# Side-chain swaps in a nanobody against a Streptomyces DUF6415 protein

The target is a DUF6415 family natural product biosynthesis protein from Streptomyces.

Target sequence: MSDTREMASGTAPLDLATMREAVDRLLDPDAVPDALPPVREELVTLTLQIRGHLQLILSELEQSIGRLQPGSVCRYTLRQCLWEAHSRLEAQPSSRYGGEVGHARRLARVLRALCEHYEQMAQPPS

Starting nanobody, numbered sequentially along the chain: QVQLVESGGGLVQAGGSLRLSCAASGSISRIYLMGWYRQAPGKQRDFLAVILSSGSPYYADSVKGRFTISRDNAKNTAYLQMNSLKVEDTAVYYCAAVDSRSRNEDYWGQGTQVTVSS

Computed backbone of the complex, before any changes:
Amino acid sequence: MSDTREMASGTAPLDLATMREAVDRLLDPDAVPDALPPVREELVTLTLQIRGHLQLILSELEQSIGRLQPGSVCRYTLRQCLWEAHSRLEAQPSSRYGGEVGHARRLARVLRALCEHYEQMAQPPS
Amino acid sequence: QVQLVESGGGLVQAGGSLRLSCAASGSISRIYLMGWYRQAPGKQRDFLAVILSSGSPYYADSVKGRFTISRDNAKNTAYLQMNSLKVEDTAVYYCAAVDSRSRNEDYWGQGTQVTVSS
């Protein structure tokens, strides 16, 4: 208890709004032409941002998953989502622009799902 | 109380298709997850698919490409489209749901029988 808590336990919750903005840049189905896939340089930057978000949220959820009851639908679903996130982070996309767009969108989809899990787990159980 | 009602089960020939529905009713403030499991006689209950409120689906490897889960959040209803059915898909299919306030407490339907004949 006397050691400095990792990330000071009172550290602010993850900024899901910022994470969801990055996701929406790639996945928003209501996008007008301005929301077309980013040009390559912007795509690289956005992909790095999403990977950083994934690293943060994975760390939080992996520490929290043990609070869910073994065998519950929620715990099983979170474990599948964590597994997919690790798989997507390790994947090597085609170097073509379309392959890089697909990779970024797969990362964004799993980040969107993890944001939903995090939001639910940040509330105390009722 | 929360109740889940499955429908759409029945007898089908191998290679055929079925669409299962699961409607949630009762005192549900918000359904977080909906999913499908199945249990063949003498076997443990197996995960098939789950879908988050955002529409993000997850599938067991055994059914990827053949089964598609979807949901209608306004109706608190999930659907499982099952194509290219095989005899080994014969089982009782159960709907599961998680309320956002009780994420450690699962709600289950009574199950619907799916029988695939050769």
């Amino acid at each position: 208890m006397s050691d400095t808590r990792e990330m000071a336990s009172g550290t602010a919750p993850l900024d899901l709004a910022t994470m969801r903005e990055a996701v929406d840049r790639l996945l928003d189905p209501d996008a007008v032409p301005d929301a077309l896939p980013p040009v390559r340089e912007e795509l690289v930057t956005l992909t790095l941002q999403i990977r950083g978000h994934l690293q943060l949220i994975l760390s939080e959820l992996e520490q929290s998953i043990g609070r869910l009851q073994p065998g519950s639908v929620c715990r099983y679903t979170l474990r599948q989502c964590l597994w997919e996130a690790h798989s997507r982070l390790e994947a090597q996309p085609s170097s073509r622009y379309g392959g890089e767009v697909g990779h970024a969108r797969r990362l964004a989809r799993v980040l969107r799902a993890l944001c939903e899990h995090y939001e639910q787990m940040a509330q105390p159980p009722s | 109380q929360v109740q889940l009602v499955e429908s759409g089960g029945g007898l089908v020939q191998a290679g055929g298709s079925l669409r299962l529905s699961c409607a949630a009713s009762g005192s549900i403030s918000r359904i977080y997850l909906m999913g499908w499991y199945r249990q063949a006689p003498g076997k443990q209950r197996d995960f098939l698919a789950v879908i988050l409120s955002s529409g993000s689906p997850y599938y067991a490897d055994s059914v990827k490409g053949r089964f598609t889960i979807s949901r209608d959040n306004a109706k608190n209803t999930a659907y499982l489209q099952m194509n290219s059915l095989k005899v080994e898909d014969t089982a009782v299919y159960y709907c599961a749901a998680v309320d956002s306030r009780s994420r450690n407490e699962d709600y289950w339907g009574q199950g619907t029988q799916v029988t695939v004949s050769s």

All structures and effects on binding are computed estimates, with no experimental test behind them.

## Tyr32→His

Swapping Tyr32→His in CDR1 makes the nanobody more likely to bind, by the model. Both rings rest against target Glu116, His117 and Gln120, but histidine hydrogen-bonds to Glu116 where tyrosine bonded to His117. The backbones of binder Asp99 and Ser102 also gain hydrogen bonds to target Gln120, so the smaller ring may help CDR3 settle. This design becomes the running best.

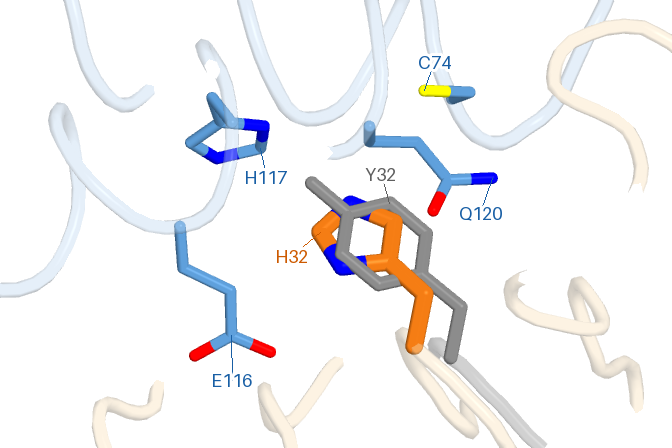
Tyr32→His near target Glu116, His117 and Gln120, with the old side chain gray, the new one orange and target residues blue. Only one of the repeated predictions is pictured each time, with dashes for its possible hydrogen bonds; the text counts only contacts that most of the models share.

## Ser102→Leu

With Ser102→Leu in CDR3, predicted binding becomes far less likely. The serine hydroxyl hydrogen-bonds to the backbone of target Pro125. Leucine is bulkier and cannot make that bond, which may explain why no reliable complex emerges. Ser102 stays.

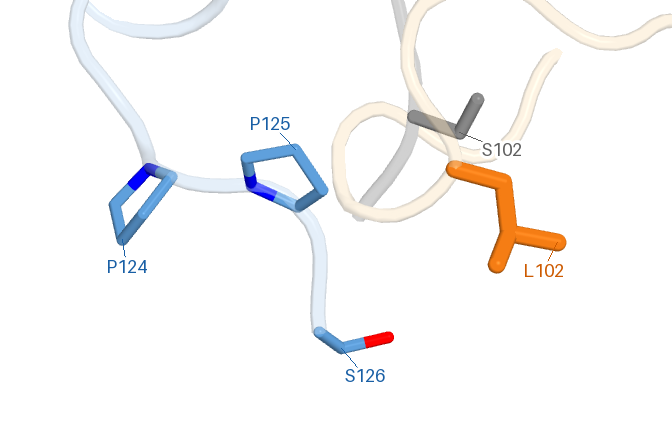
Ser102→Leu beside target Pro124, Pro125 and Ser126.

## Leu52→Val and Arg103→Lys

The model rates Leu52→Val with Arg103→Lys as far less likely to bind. In the running best, Leu52 of CDR2 lies against target Ala113, Glu116 and His117, while Arg103 of CDR3 hydrogen-bonds to the target backbone at Met121 and Gln123. Valine shortens the reach and lysine offers fewer hydrogen-bond donors. The variant cannot be placed with confidence, and both swaps are dropped.

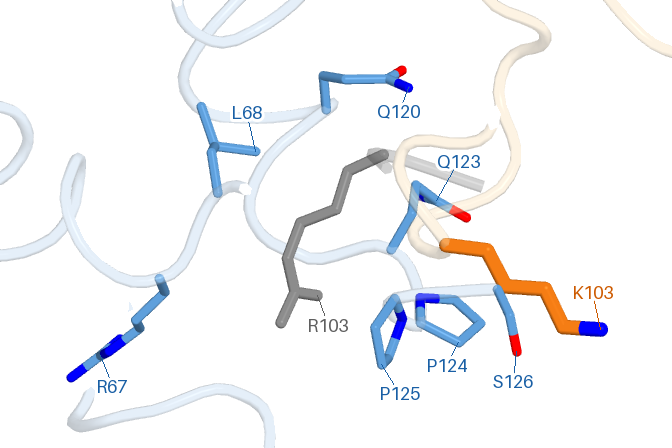
Arg103→Lys, overlaid on the earlier design's pose, near target Leu68, Gln120 and Gln123.

## Ser53→Tyr and Ser54→Tyr

Together, Ser53→Tyr and Ser54→Tyr in CDR2 raise the modeled likelihood of binding. Both positions keep their backbone hydrogen bonds to target Glu116, although the side-chain bonds to it from the serines and binder His32 disappear. Tyr54 lies against target Arg112 and now Glu116, and covering their aliphatic stems may outweigh the lost bonds. Both swaps enter the running best.

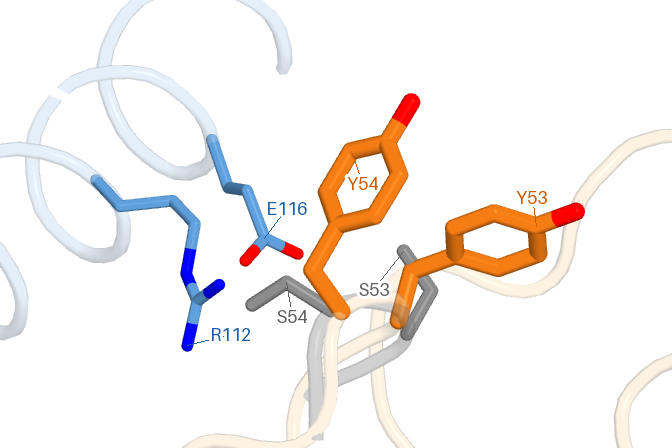
Ser53→Tyr and Ser54→Tyr with target Arg112 and Glu116.

## Arg30→Tyr, Tyr54→His and Ser100→Lys

This trial combines Arg30→Tyr, Tyr54→His and Ser100→Lys, one in each CDR, and is far less likely to bind, by the model. Position 30 still only grazes target Glu119, His54 adds a hydrogen bond to target Glu116, and Lys100 settles against target Gln123. These contacts do not explain the decline. The running best stands.

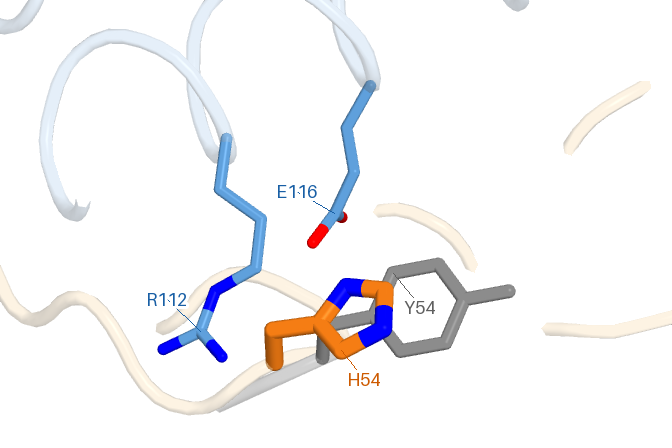
Tyr54→His next to target Arg112 and Glu116.

## Tyr53→Phe

Tyr53→Phe leaves the nanobody about as likely to bind, by the model. Either residue bonds to target Glu116 through its backbone, so the tyrosine hydroxyl appears dispensable. The running best keeps Tyr53.

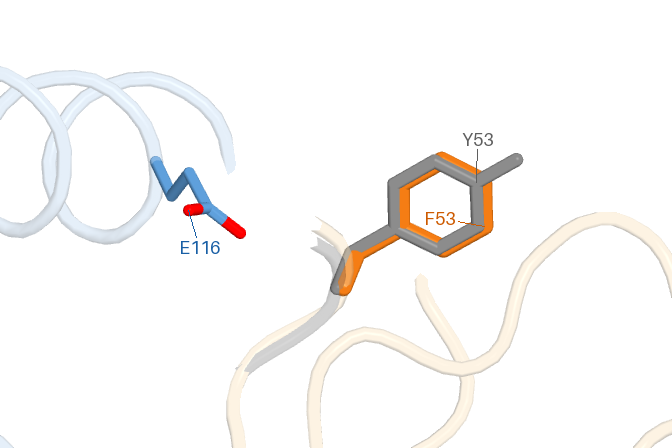
Tyr53→Phe alongside target Glu116.

## Tyr53→Ser, Ser102→Gly and Asn104→Gly

Binding is predicted to be far less likely after Tyr53→Ser, Ser102→Gly and Asn104→Gly. The glycines remove CDR3 side chains that hydrogen-bond to the target backbone, Ser102 at Pro125 and Asn104 at Gln69 and Pro125. They may also loosen the loop, though no dependable pose is available to show this. None of the swaps is kept.

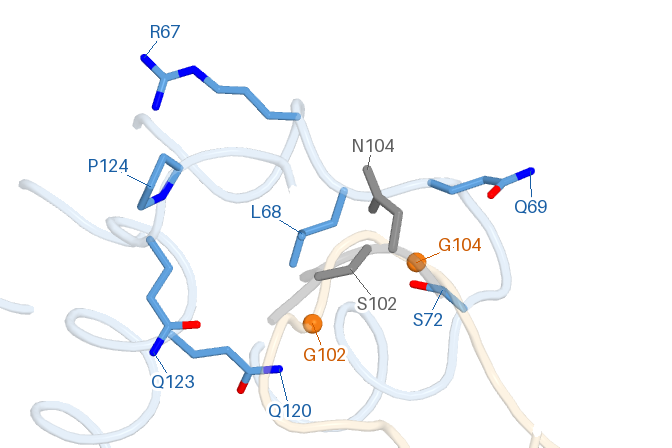
Ser102→Gly and Asn104→Gly near target Gln69, Gln120 and Pro124.

## His32→Tyr and Tyr54→Ser

Restoring two starting residues, His32→Tyr and Tyr54→Ser, makes binding less likely in the model. Tyr32 regains a hydrogen bond to target His117, and Ser54 trades packing against target Arg112 and Glu116 for a side-chain bond to Glu116. Binder Asp99 loses its bond to target Gln120. The result agrees with the earlier gains, and His32 and Tyr54 remain.

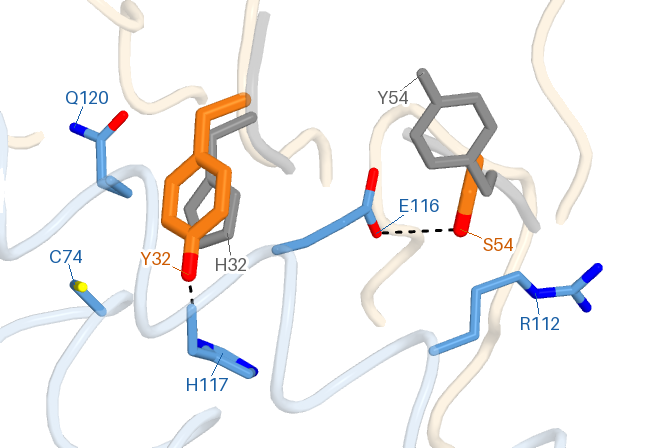
His32→Tyr and Tyr54→Ser among target Arg112, Glu116, His117 and Gln120.

## Tyr54→Asp

On its own, Tyr54→Asp lowers the predicted chance of binding. Aspartate forms a salt bridge with target Arg112 but also brings its negative charge close to target Glu116. Binder Arg103 meanwhile loses its packing against target Leu68, Gln120 and Met121. Repulsion and lost packing plausibly cost more than the new charge pairing returns, and the swap is discarded.

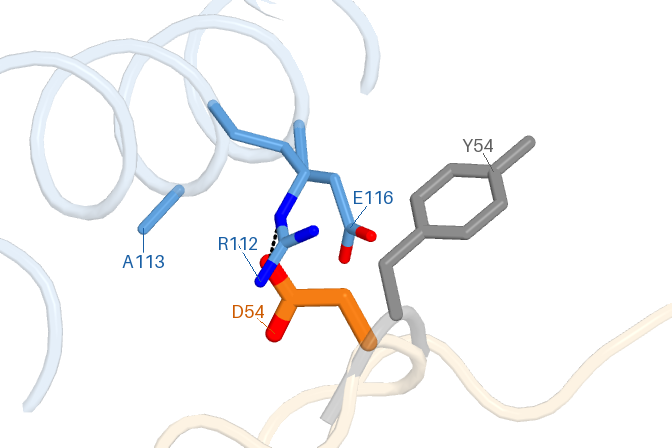
Tyr54→Asp with target Arg112, Ala113 and Glu116.

## His32→Tyr, Ser56→Thr and Asn104→Gly

A design carrying His32→Tyr, Ser56→Thr and Asn104→Gly is far less likely to bind, by the model. Thr56 in CDR2 makes firmer contact with target Ala113, but Gly104 gives up the bonds to target Gln69 and Pro125. Tyr32 again coincides with loss of the bond from binder Asp99 to target Gln120. Either loss could contribute, and the running best is unchanged.

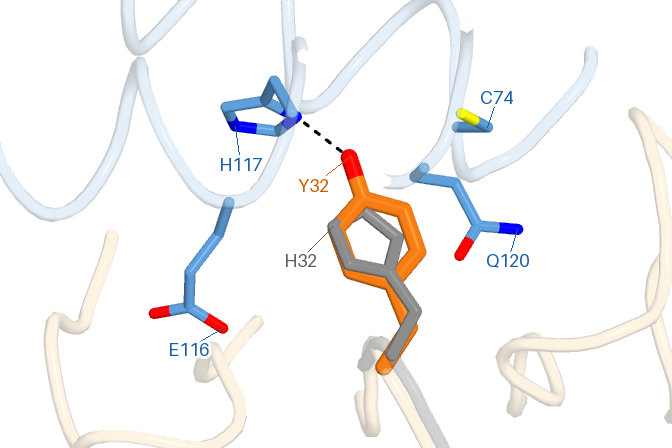
His32→Tyr beside target Cys74, Glu116, His117 and Gln120.

## Tyr54→His and Ser100→Asp

Pairing Tyr54→His with Ser100→Asp sharply reduces the computed likelihood of binding. His54 keeps the tyrosine's contacts, and Asp100, like serine, only brushes target Gln120 and Gln123. Binder Arg103 slips off target Gln120, but such modest changes hardly account for so large a drop. Neither swap is retained.

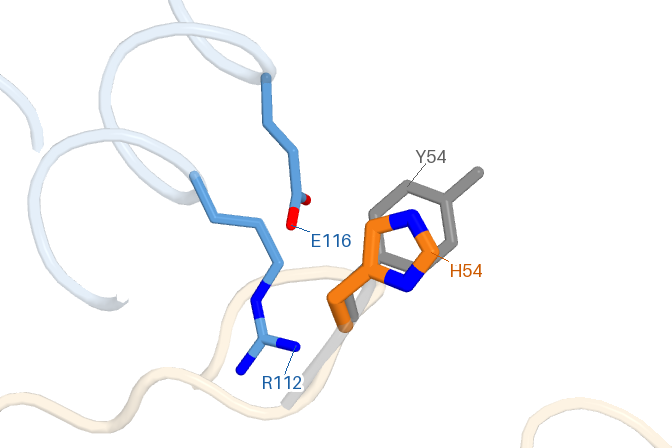
Tyr54→His shown with target Arg112 and Glu116.

## Leu33→Ile, Tyr54→Trp and Arg103→Asn

The model finds binding about equally likely with Leu33→Ile, Tyr54→Trp and Arg103→Asn. Ile33 in CDR1 holds target Val73 and Thr77 and adds Cys74, while Trp54 still covers target Arg112 and Glu116. Of arginine's broad network, Asn103 retains only contact with target Pro125, but binder Asn104 picks up target Leu68 and Cys74. Gains may be offsetting losses. The running best is not replaced.

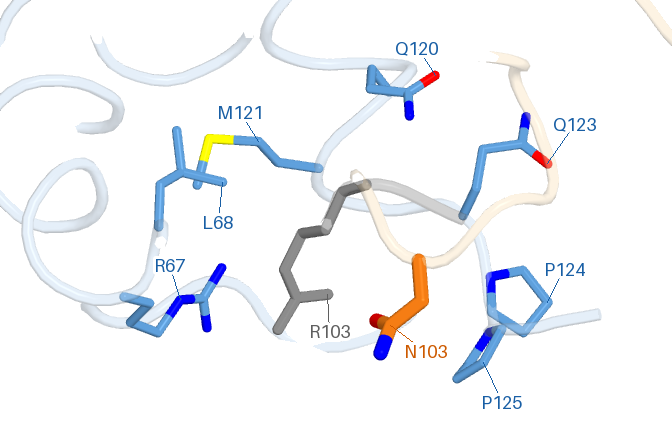
Arg103→Asn amid target Leu68, Met121, Gln123 and Pro125.

## Tyr53→Gln, Arg101→Val and Arg103→Val

Tyr53→Gln, Arg101→Val and Arg103→Val yield a nanobody that the model judges far less likely to bind. No convincing complex forms. Beforehand, Tyr53 binds through its backbone and Arg101 scarcely reaches the target, whereas Arg103 engages target Leu68 and the C-terminal stretch. Losing that network without compensation is a possible cause, though the trial does not isolate it. All three swaps are set aside.

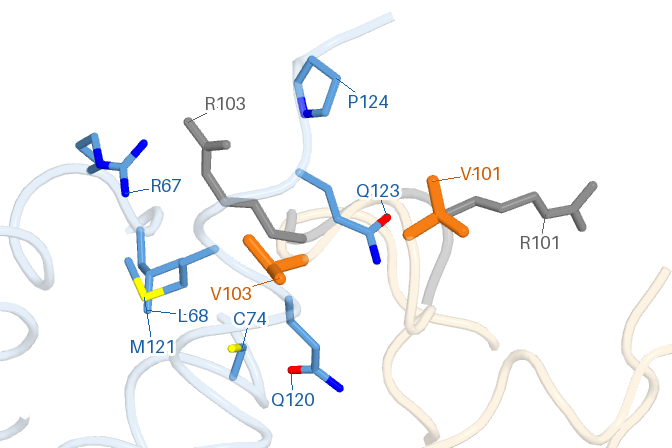
Arg101→Val and Arg103→Val near target Leu68, Met121, Gln123 and Pro124.

## His32→Lys, Leu33→Trp and Leu52→Val

After His32→Lys, Leu33→Trp and Leu52→Val, modeled binding is far less likely. The replaced residues span two target helices, with Leu33 on target Val73 and Thr77 and the other two on target Glu116 and His117. Changing charge and size together may spoil this fit, and the variant's placement is uncertain. The running best carries on.

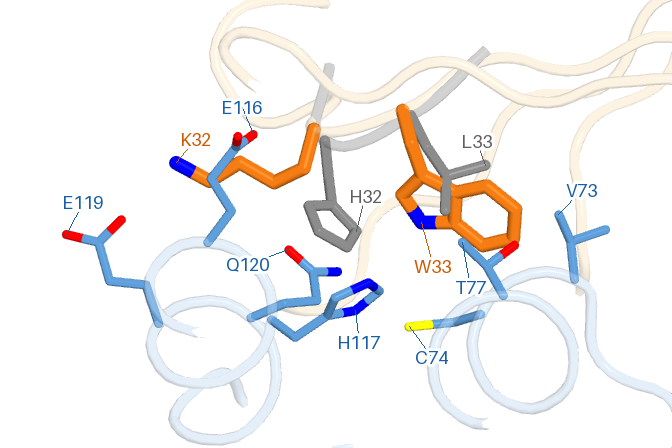
His32→Lys and Leu33→Trp, overlaid on the earlier design's pose, near target Val73, Thr77, Glu116 and His117.

## Leu33→Phe

The single swap Leu33→Phe makes the design far less likely to bind, by the model. The ring keeps target Val73 and Thr77 and extends to Cys74 and His117, but binder His32 loses contact with that histidine, and binder Arg103 with target Leu68. Phenylalanine seems to crowd its neighbors even as it touches more of the target. Leu33 is kept.

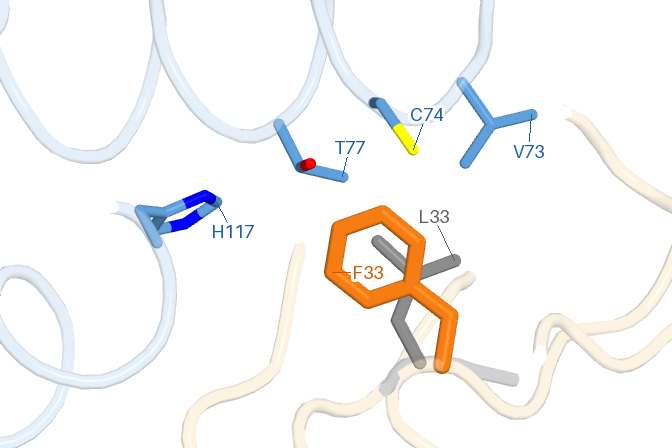
Leu33→Phe against target Val73, Cys74, Thr77 and His117.

## Leu33→Gln

Leu33→Gln leaves predicted binding far less likely. It puts a polar amide where leucine meets target Val73 and Thr77, and no trustworthy pose results. This largely nonpolar patch probably cannot repay the cost of stripping water from the amide, and leucine stays.

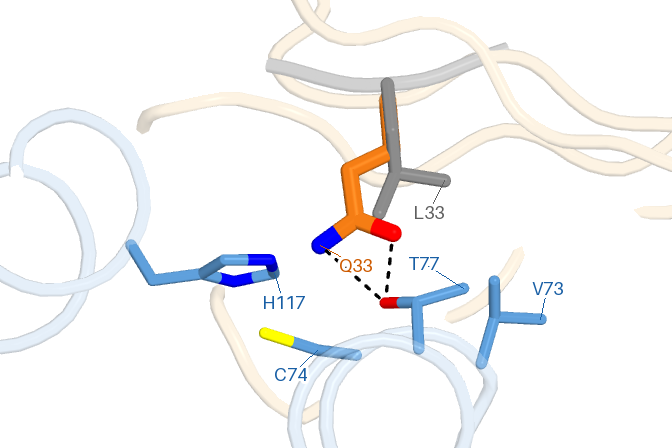
Leu33→Gln with target Val73, Cys74, Thr77 and His117.

## Leu33→Val, Leu52→Val and Asn104→Trp

By the model, the combination of Leu33→Val, Leu52→Val and Asn104→Trp is far less likely to bind. The valines may fall short of the helices that the leucines touch, and tryptophan replaces a small amide bonded to the target backbone at Gln69 and Pro125. With the bound arrangement unresolved, these remain conjectures. Nothing is carried forward.

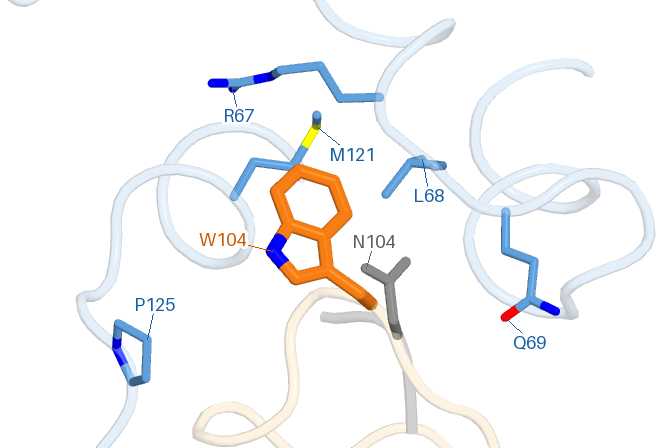
Asn104→Trp near target Leu68, Gln69, Met121 and Pro125.

## Tyr54→Val, Ser56→Thr and Asp106→Gln

With Tyr54→Val, Ser56→Thr and Asp106→Gln, the nanobody is more likely to bind, by the model. Val54 keeps the packing against target Arg112 and the backbone bond to target Glu116, and Thr56 only skims target Ala113. Gln106 in CDR3 loses aspartate's hydrogen bond to target Val73, which also parts from binder Tyr37 and Val98 but meets binder Val50.

Binder His32 regains its bond to target Glu116, and binder Leu33 reaches target Cys74. A small reseating of the interface may underlie the gain, but no single swap can be credited. All three join the running best.

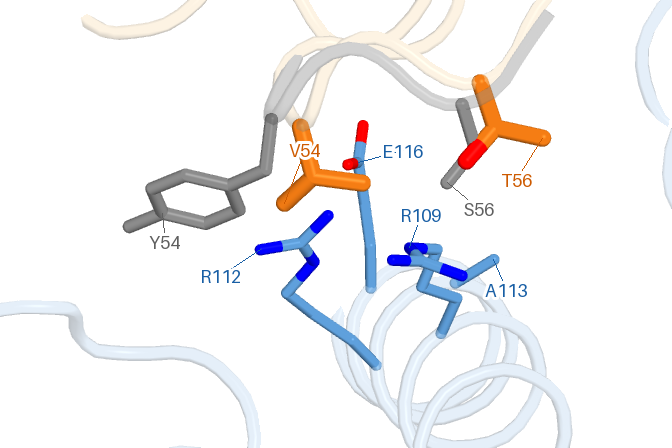
Tyr54→Val and Ser56→Thr beside target Arg109, Arg112, Ala113 and Glu116.

## The resulting design and the target's preferences

The best design overall carries Tyr32→His, Ser53→Tyr, Ser54→Val, Ser56→Thr and Asp106→Gln. By the model, it is far more likely to bind than the starting nanobody, and its interface is predicted with confidence.

Final sequence: QVQLVESGGGLVQAGGSLRLSCAASGSISRIHLMGWYRQAPGKQRDFLAVILYVGTPYYADSVKGRFTISRDNAKNTAYLQMNSLKVEDTAVYYCAAVDSRSRNEQYWGQGTQVTVSS

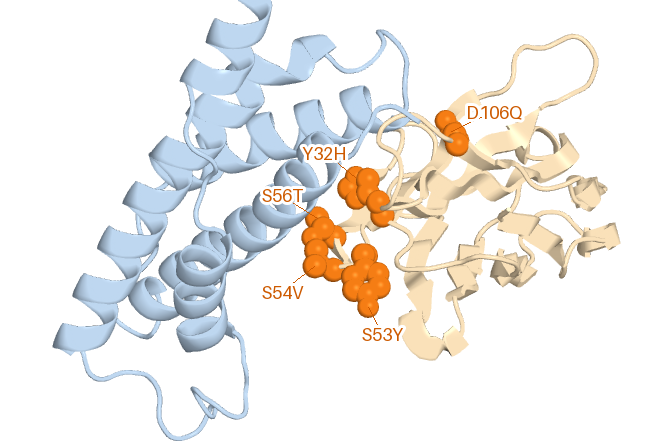
The final complex, with the target pale blue, the binder pale orange and side chains that differ from the start as orange spheres.

The predictions favor medium-sized aliphatic side chains against the target's helices. Binder position 33, on target Val73, Cys74 and Thr77, suits leucine and tolerates isoleucine in one combination, whereas phenylalanine or glutamine alone is very costly. Leucine also suits binder position 52, over target Ala113, Glu116 and His117. Every design with valine there fares badly, although each has other swaps too.

Around target Glu116, the model favors histidine over tyrosine at binder position 32, along with backbone hydrogen bonds from positions 53 and 54. Position 54 accepts tyrosine, tryptophan or valine against target Arg112 in the combinations tried. Aspartate is disfavored there despite its salt bridge, and histidine appears only in poor designs that also put a charge at position 100.

At the target's C-terminal tail, the predictions favor polar CDR3 side chains that bond to exposed backbone: Ser102, Arg103 and Asn104. Arg103 can give way to asparagine in one combination. Leucine at 102 is best avoided, as are, on the weaker evidence of combined swaps, glycine at 102 or 104, lysine or valine at 103, and tryptophan at 104.